# A nanobody against Enterocin A Immunity

The target was the Enterocin A Immunity protein, and the binder was a nanobody, numbered sequentially along its chain. All structures and binding effects here were predicted by computation, not measured in a laboratory.

Target sequence: MEAEVKEAIVLLKNLEYQLKHEPYGDLNKFTDFTELYQVIDETIFDLQNKKYEGITLSVRVGKTMSYINDALAFRGLRLSKKQSEAWNLFVHPTDKNYKRTR

Starting design: QVKLEESGGGLVQAGRSLRLSCAASEHESQHNWIGWFRQAPGKERESVAVIYLQDAVVSYADSVKGRFTISRDNAKKTLYLQMNSLKPEDTAVYYCAAEAVEHEGEISWGQGTQVTVSS

Co-folded model of the target and the binder:
């Protein structure tokens, strides 16, 4: 298993943990949490059981990002600070040094 | 395995538009996804826009959101990329690519079409 795939799994598991264990703010209107967790679980399952690298990894992860971005943009999902931090790490996994160069 | 052929590239002024087309050959199998990728000189190939065909999800690179639109004409088996408000940074070879369900992990690539955006 490629190191980038292992990292994606770790970041997704942390994201899912924060989504399940942190309270959402009063402005959160999203209610489809079973679907959200299923999307993340299916992503982790695929990454663990199929071969991904480079472009195929980016495409697979991109699908999950699009689901969550849609929930944020159009379905009333509002993340806490901890949830947002986990989300940002997942979106920019190859840029773990991102903040160090800005 | 599908054969892909891109067209519509060229030299264009910044701020203008281009539309890329990707024709699929006669042999269509079910695909997990089909999309547009690009490679600028000295850079790695990157995802631009992807359609995930099983659930019709669409993904865009942040750098092209709001300017580029991916679309598909199923009757013509053609994938399009409408590129508006082009910038010099969009200069690259553009490829269409797909992954067949039966050949997970294997990408079919077109030969690429050059897009050059002048200031």
């Amino acid at each position: 298993m490629e190191a980038e795939v292992k990292e994606a799994i770790v970041l997704l598991k942390n994201l899912e943990y924060q989504l399940k264990h942190e309270p959402y703010g009063d402005l959160n209107k999203f209610t489809d949490f079973t679907e959200l967790y299923q999307v993340i679980d299916e992503t982790i399952f695929d990454l663990q059981n199929k071969k991904y690298e480079g472009i195929t990894l980016s495409v697979r992860v991109g699908k999950t990002m699009s689901y969550i971005n849609d929930a944020l943009a159009f379905r009333g999902l509002r993340l806490s600070k901890k949830q947002s931090e986990a989300w940002n790490l997942f979106v920019h996994p190859t840029d773990k040094n991102y903040k160090r160069t800005r | 395995q599908v054969k892909l052929e891109e067209s519509g590239g060229g030299l264009v002024q910044a701020g203008r538009s281009l539309r890329l087309s990707c024709a699929a050959s006669e042999h269509e199998s079910q695909h997990n996804w089909i999309g547009w990728f690009r490679q600028a000189p000295g850079k790695e190939r990157e995802s631009v826009a992807v359609i995930y065909l099983q659930d019709a999800v669409v993904s865009y690179a942040d750098s092209v959101k709001g300017r580029f639109t991916i679309s598909r004409d199923n009757a013509k088996k053609t994938l399009y990329l409408q590129m508006n408000s082009l910038k010099p940074e969009d200069t690259a070879v553009y490829y269409c690519a797909a992954e067949a369900v039966e050949h997970e992990g294997e990408i079919s690539w077109g030969q690429g079409t050059q897009v050059t955006v002048s200031s």

The nanobody sat against a largely helical face of the target. Its W33, F37, V50, I107 and W109 gathered around the target's I55, T56 and V59. On one side, CDR2 reached the target's K63 and S66; on the other, E104 in CDR3 formed a salt bridge with the target's K50. Each round mutated the best design so far, called the template. Both chains had a Y52, so the target's is always identified as such.

## CDR2 along the helix

Round 1 tried Y52R. The binder's tyrosine had packed against target V59 and K63 and hydrogen-bonded to their backbone. Against the template, the variant was predicted to bind far more weakly. No reliable pose emerged, perhaps because a flexible, positive side chain beside K63 could not replace the ring.

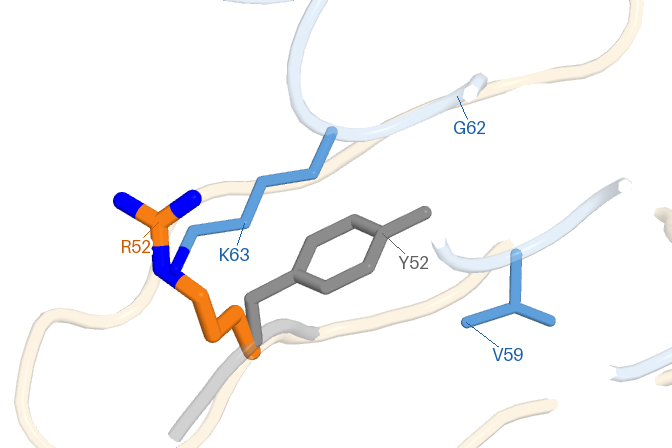
Y52R overlaid on the earlier pose, with the old side chain gray, the new one orange, and target V59, G62 and K63 blue. In every panel, a dashed line is a polar contact in that particular model; a bond that most other predictions lack is treated as absent in the text.

Round 2 combined Y52E+S59R, replacing the same tyrosine and a serine that grazed target G62 and S66. In summary, the prediction was a large setback. The binder had no convincing placement; the missing ring was a plausible cause, though the arginine could have contributed.

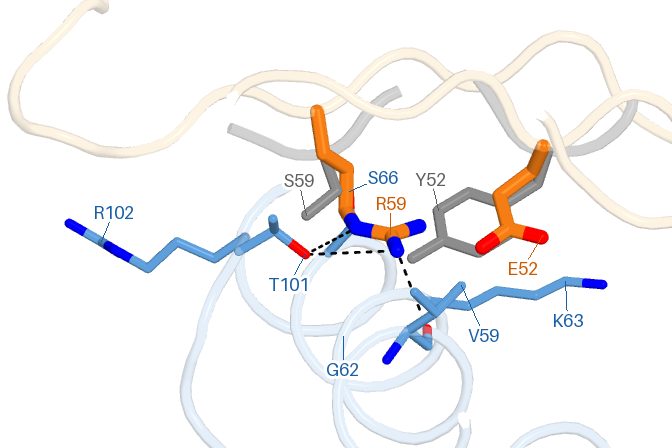
Y52E+S59R with target V59, G62, K63, S66, T101 and R102.

Round 3 made V58A, at a residue whose backbone hydrogen-bonded to target S66. After this mutation, the binder was expected to bind more loosely. Alanine kept the bond, so the contacts did not explain the loss.

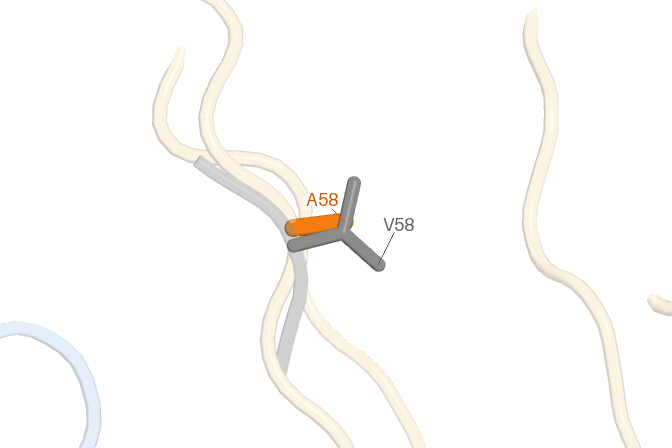
V58A, with no target residue close enough to be drawn.

## CDR3 and the central patch

Round 4 introduced G105L in CDR3, where glycine had only brushed target T56. With this mutation, the modelled interaction was greatly reinforced, and the variant became the template. Leucine packed against the target's K50, K51 and Y52. It probably filled unused space, since lysine stems and a tyrosine ring offer nonpolar surface.

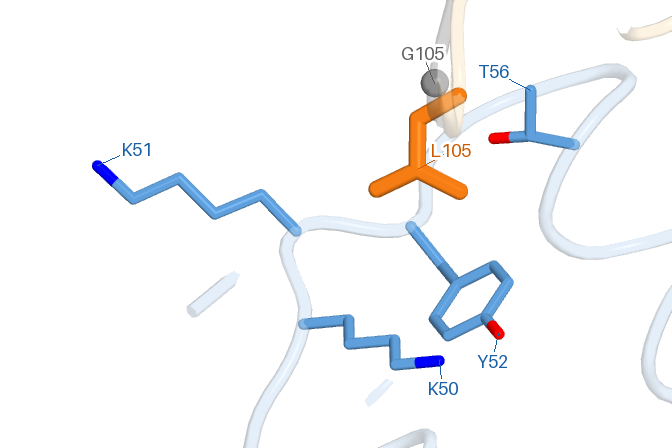
G105L with the target's K50, K51, Y52 and T56.

Round 5 paired W33A+I107E. The CDR1 tryptophan had rested on target V59, and the CDR3 isoleucine on I55 and T56. Judged against the template, the pair conferred greatly diminished predicted binding. No dependable pose remained. Losing a large ring and placing a charge against a greasy patch could each have been responsible.

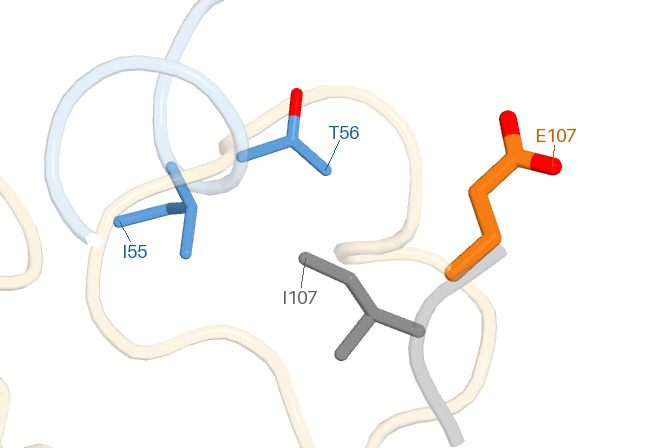
I107E overlaid on the earlier pose, beside target I55 and T56.

## The K63 helix and the K50 loop

Round 6 tested Y52N, at the binder tyrosine lying on target V59 and K63. Predicted affinity fell steeply. The binder adopted a different pose, with asparagine against target I55, suggesting that a small amide could not hold CDR2 where the ring had.

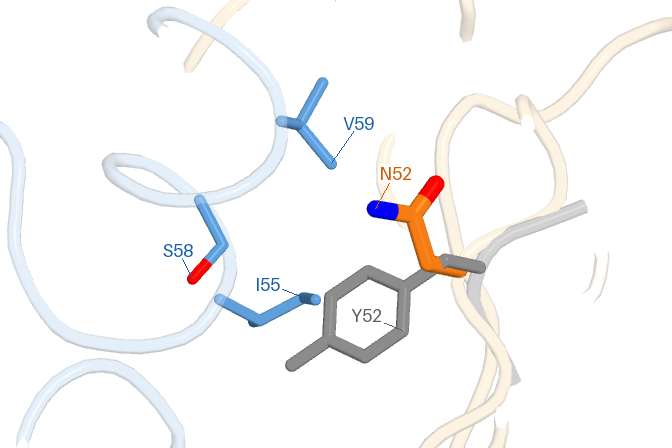
Y52N with target I55, S58 and V59, the old binder overlaid on the new pose.

Round 7 made L105H, replacing the leucine that touched the target's K50, K51 and Y52. Relative to the template, the variant was computed to bind more weakly. Histidine retained only the target's Y52; its polar ring apparently suited the lysine stems less well.

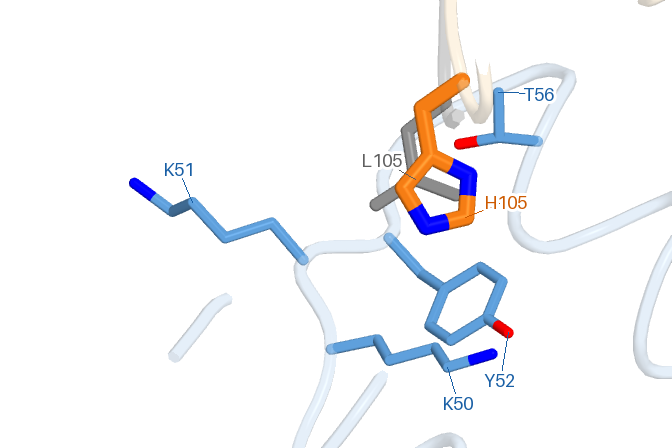
L105H with the target's K50, K51, Y52 and T56.

Round 8 tried L105Y at the same three-residue contact. The predicted result was a major setback. Tyrosine packed on the two lysines but missed the target's Y52, and binder E104 stopped packing on K50. The larger ring may have crowded its neighbor.

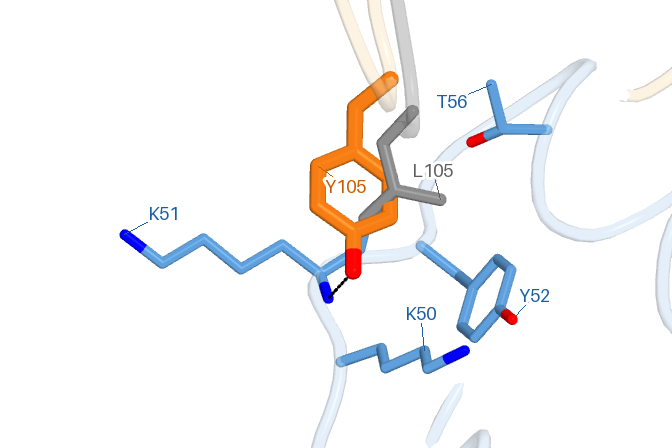
L105Y with the target's K50, K51, Y52 and T56.

Round 9 combined Y52D+I107F, changing the binder's contacts with target V59 and K63 and with I55 and T56. Afterward, the binder was expected to hold far more loosely. In a different pose, aspartate touched target V59 and formed a salt bridge with R100, while phenylalanine lay on the target's K50, K51 and Y52. These contacts evidently did not make up for the original fit, though neither mutation could be blamed alone.

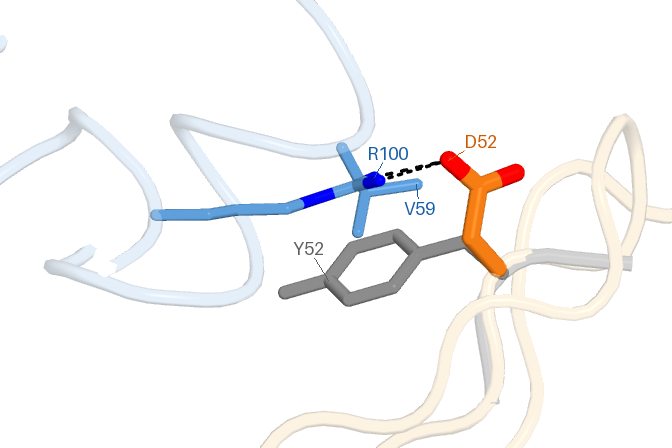
Y52D with target V59 and R100, the old binder overlaid on the new pose.

Round 10 put L105W at the leucine facing the target's K50, K51 and Y52. The mutation severely undermined the modelled interaction. Tryptophan kept the target's K50 and Y52 but lost K51. Like tyrosine, it was probably too bulky or rigid to settle as leucine did.

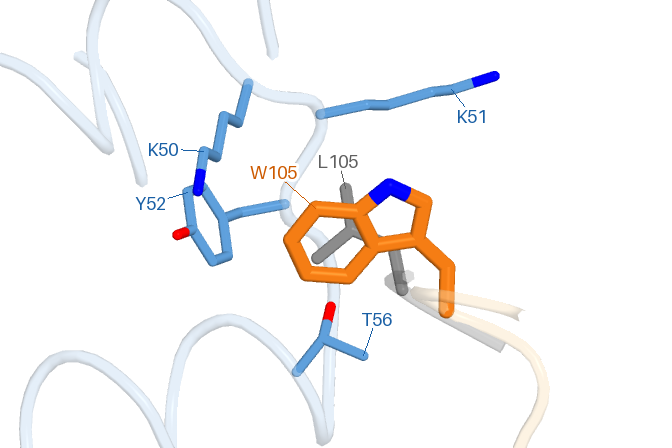
L105W with the target's K50, K51, Y52 and T56.

## Around V59 and its flanks

Round 11 paired W33V+V50W. Binder W33 had packed on target V59, which V50 touched only lightly. Compared with the template, the pair gave much poorer predicted binding. No trustworthy pose was found, suggesting that large and small side chains could not simply trade places here.

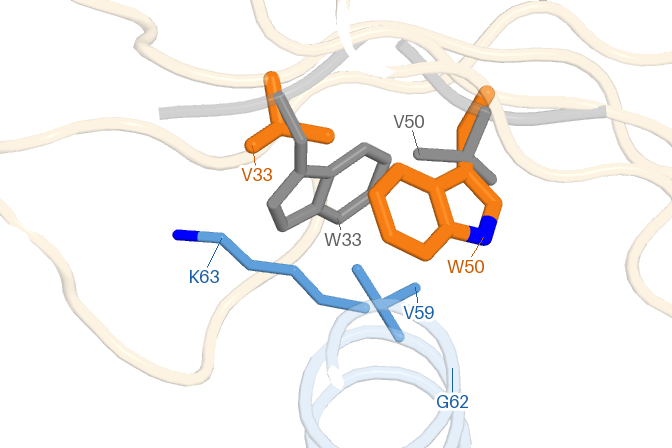
W33V+V50W overlaid on the earlier pose, with target V59, G62 and K63.

Round 12 combined D55Y+L105E. The CDR2 aspartate had formed a salt bridge with target K63, and the leucine had lain on the K50 loop. Predicted affinity went down. The pose shifted, with Y55 packing on target S66, Y67 and D70, and binder Y52 gaining S66. E105 packed on and hydrogen-bonded to the target's Y52 but sat near the like-charged D46. Binder E104 lost its hold on K50, and V58 its bond to S66. Repulsion may have contributed, but the two mutations were not separated.

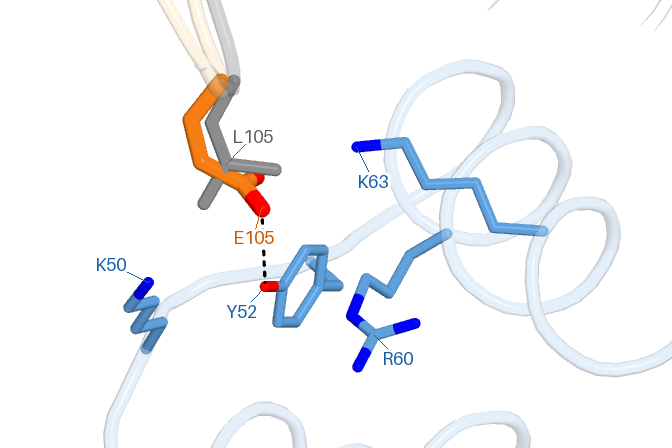
L105E with the target's K50, Y52, R60 and K63, the old binder overlaid on the new pose.

Round 13 made Y52F+D55W, replacing the tyrosine hydrogen-bonded to the backbone of target V59 and K63 and the aspartate paired with K63. This variant was predicted to bind more tightly than the template and took its place. F52 packed on target V59, G62, K63 and S66, and W55 on V39, K63 and Y67. Binder Q54 now packed on and hydrogen-bonded to K63, and R45 reached target I55, while V58 lost its bond to S66. Broader packing seemed to outweigh the lost polar contacts, with the credit belonging to the pair.

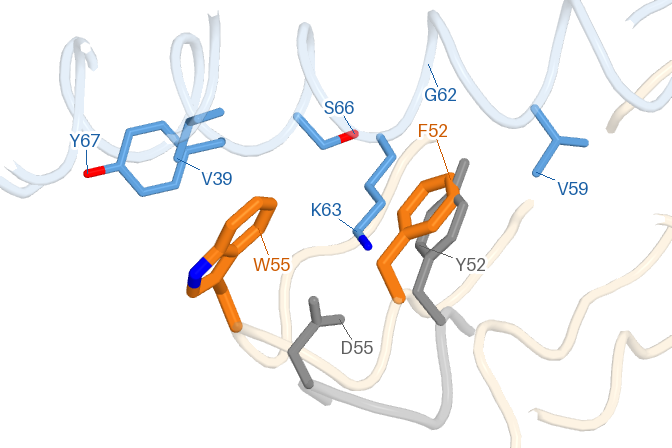
Y52F+D55W with target V39, V59, G62, K63, S66 and Y67.

## The two ends of the interface

Round 14 tested F52G, removing the ring that spanned target V59, G62, K63 and S66. The computed outcome was a large setback. Glycine made no lasting contact, the pose shifted, and binder R45 and Q54 lost their partners. The ring probably helped position the surrounding interface.

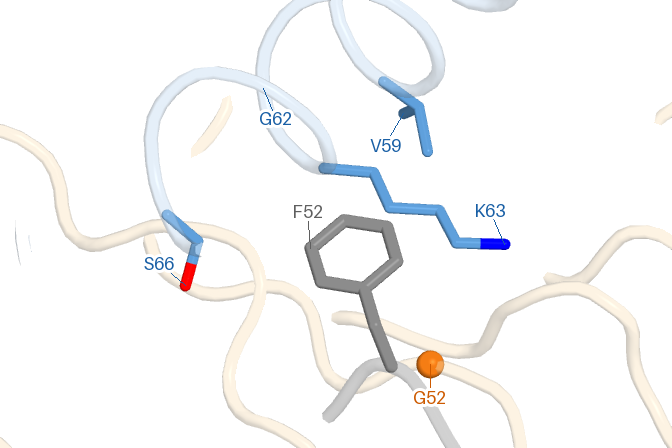
F52G with target V59, G62, K63 and S66.

Round 15 tried E104W, where glutamate had packed on target K50 and formed a salt bridge with it. After the change, the binder was predicted to bind much more loosely. It had no well-defined pose, which could reflect the lost charge pair, the added bulk, or both.

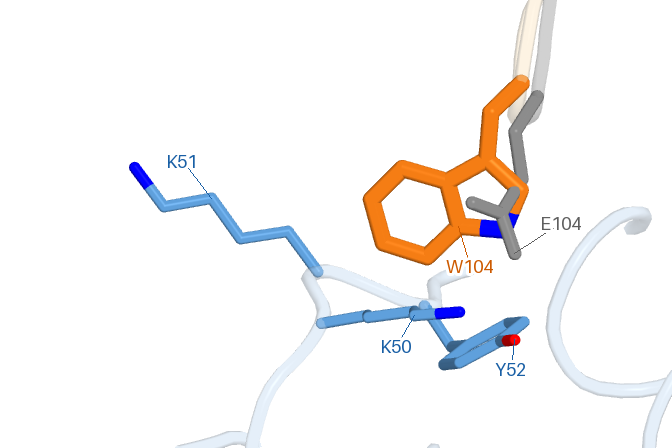
E104W overlaid on the earlier pose, with the target's K50, K51 and Y52.

Round 16 made L105Q; in this template, leucine packed only on the target's Y52. The mutation weakened the modelled interaction. Glutamine kept that contact and added a hydrogen bond to the backbone of target K51, which perhaps did not repay the cost of shielding an amide from water.

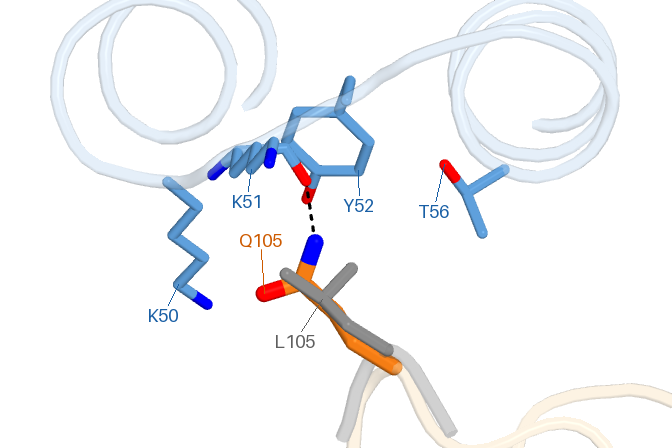
L105Q with the target's K50, K51, Y52 and T56.

Round 17 introduced W55G, at the tryptophan lying on target V39, K63 and Y67. Judged against the template, it reduced predicted binding. Glycine held no steady contact and the pose shifted: binder F52 lost G62 and S66, and R45 lost I55. V58 regained its bond to S66 and L105 its packing on K50, apparently too little to replace the tryptophan's surface.

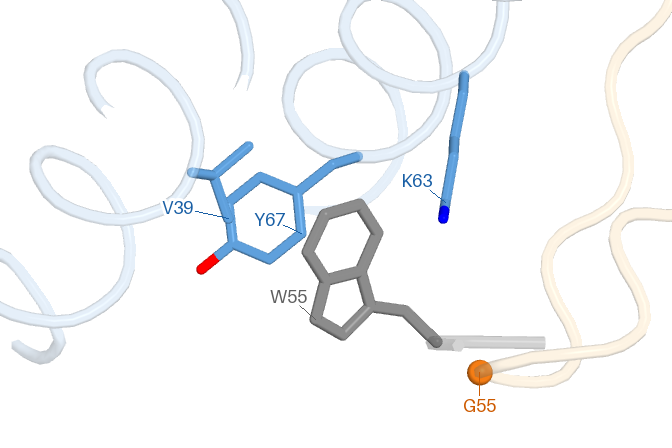
W55G with target V39, K63 and Y67.

Round 18 combined F52D+I107H, changing the ring on the K63 helix and the isoleucine on target I55 and T56. Predicted affinity dropped sharply. No credible pose emerged, plausibly because two nonpolar contacts became polar at once.

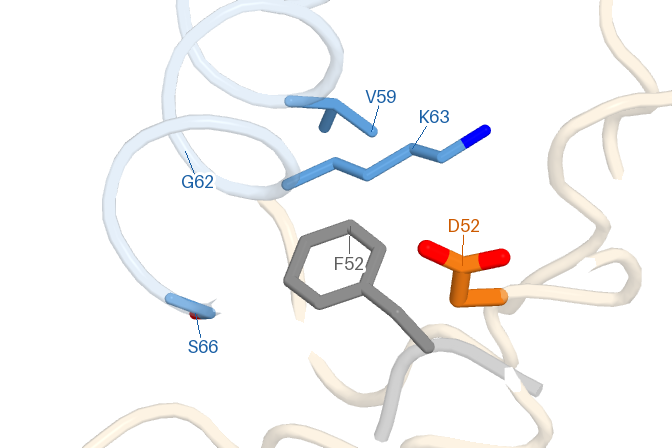
F52D with target V59, G62, K63 and S66.

## What the target wants

The best design came from round 13 and carried Y52F+D55W+G105L. It had a confidently modelled interface and was predicted to bind far better than the start.

Final design: QVKLEESGGGLVQAGRSLRLSCAASEHESQHNWIGWFRQAPGKERESVAVIFLQWAVVSYADSVKGRFTISRDNAKKTLYLQMNSLKPEDTAVYYCAAEAVEHELEISWGQGTQVTVSS

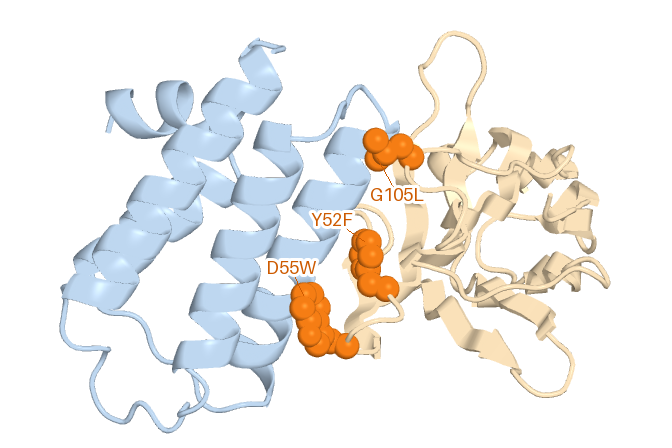
The final complex, with the target pale blue, the binder pale orange, and side chains that differ from the start as orange spheres.

The predictions favored a nonpolar center, with binder W33, F37, I107 and W109 covering target I55, T56 and V59. W33 and I107 were changed only alongside other mutations, and F37 and W109 never, so their individual importance remained uncertain.

Along the K63 helix, the predictions favored an aromatic ring at binder position 52, best as phenylalanine paired with W55 reaching target V39 and Y67. Valine was preferred to alanine at 58. At the K50 loop, they favored E104 for its salt bridge and a medium-sized, nonpolar leucine at 105.

They argued against charged or small residues at 52, glycine at 55, tryptophan at 104, and glycine, polar side chains or large rings at 105. On this target, an added hydrogen bond or salt bridge did not appear to compensate for giving up well-fitted nonpolar packing.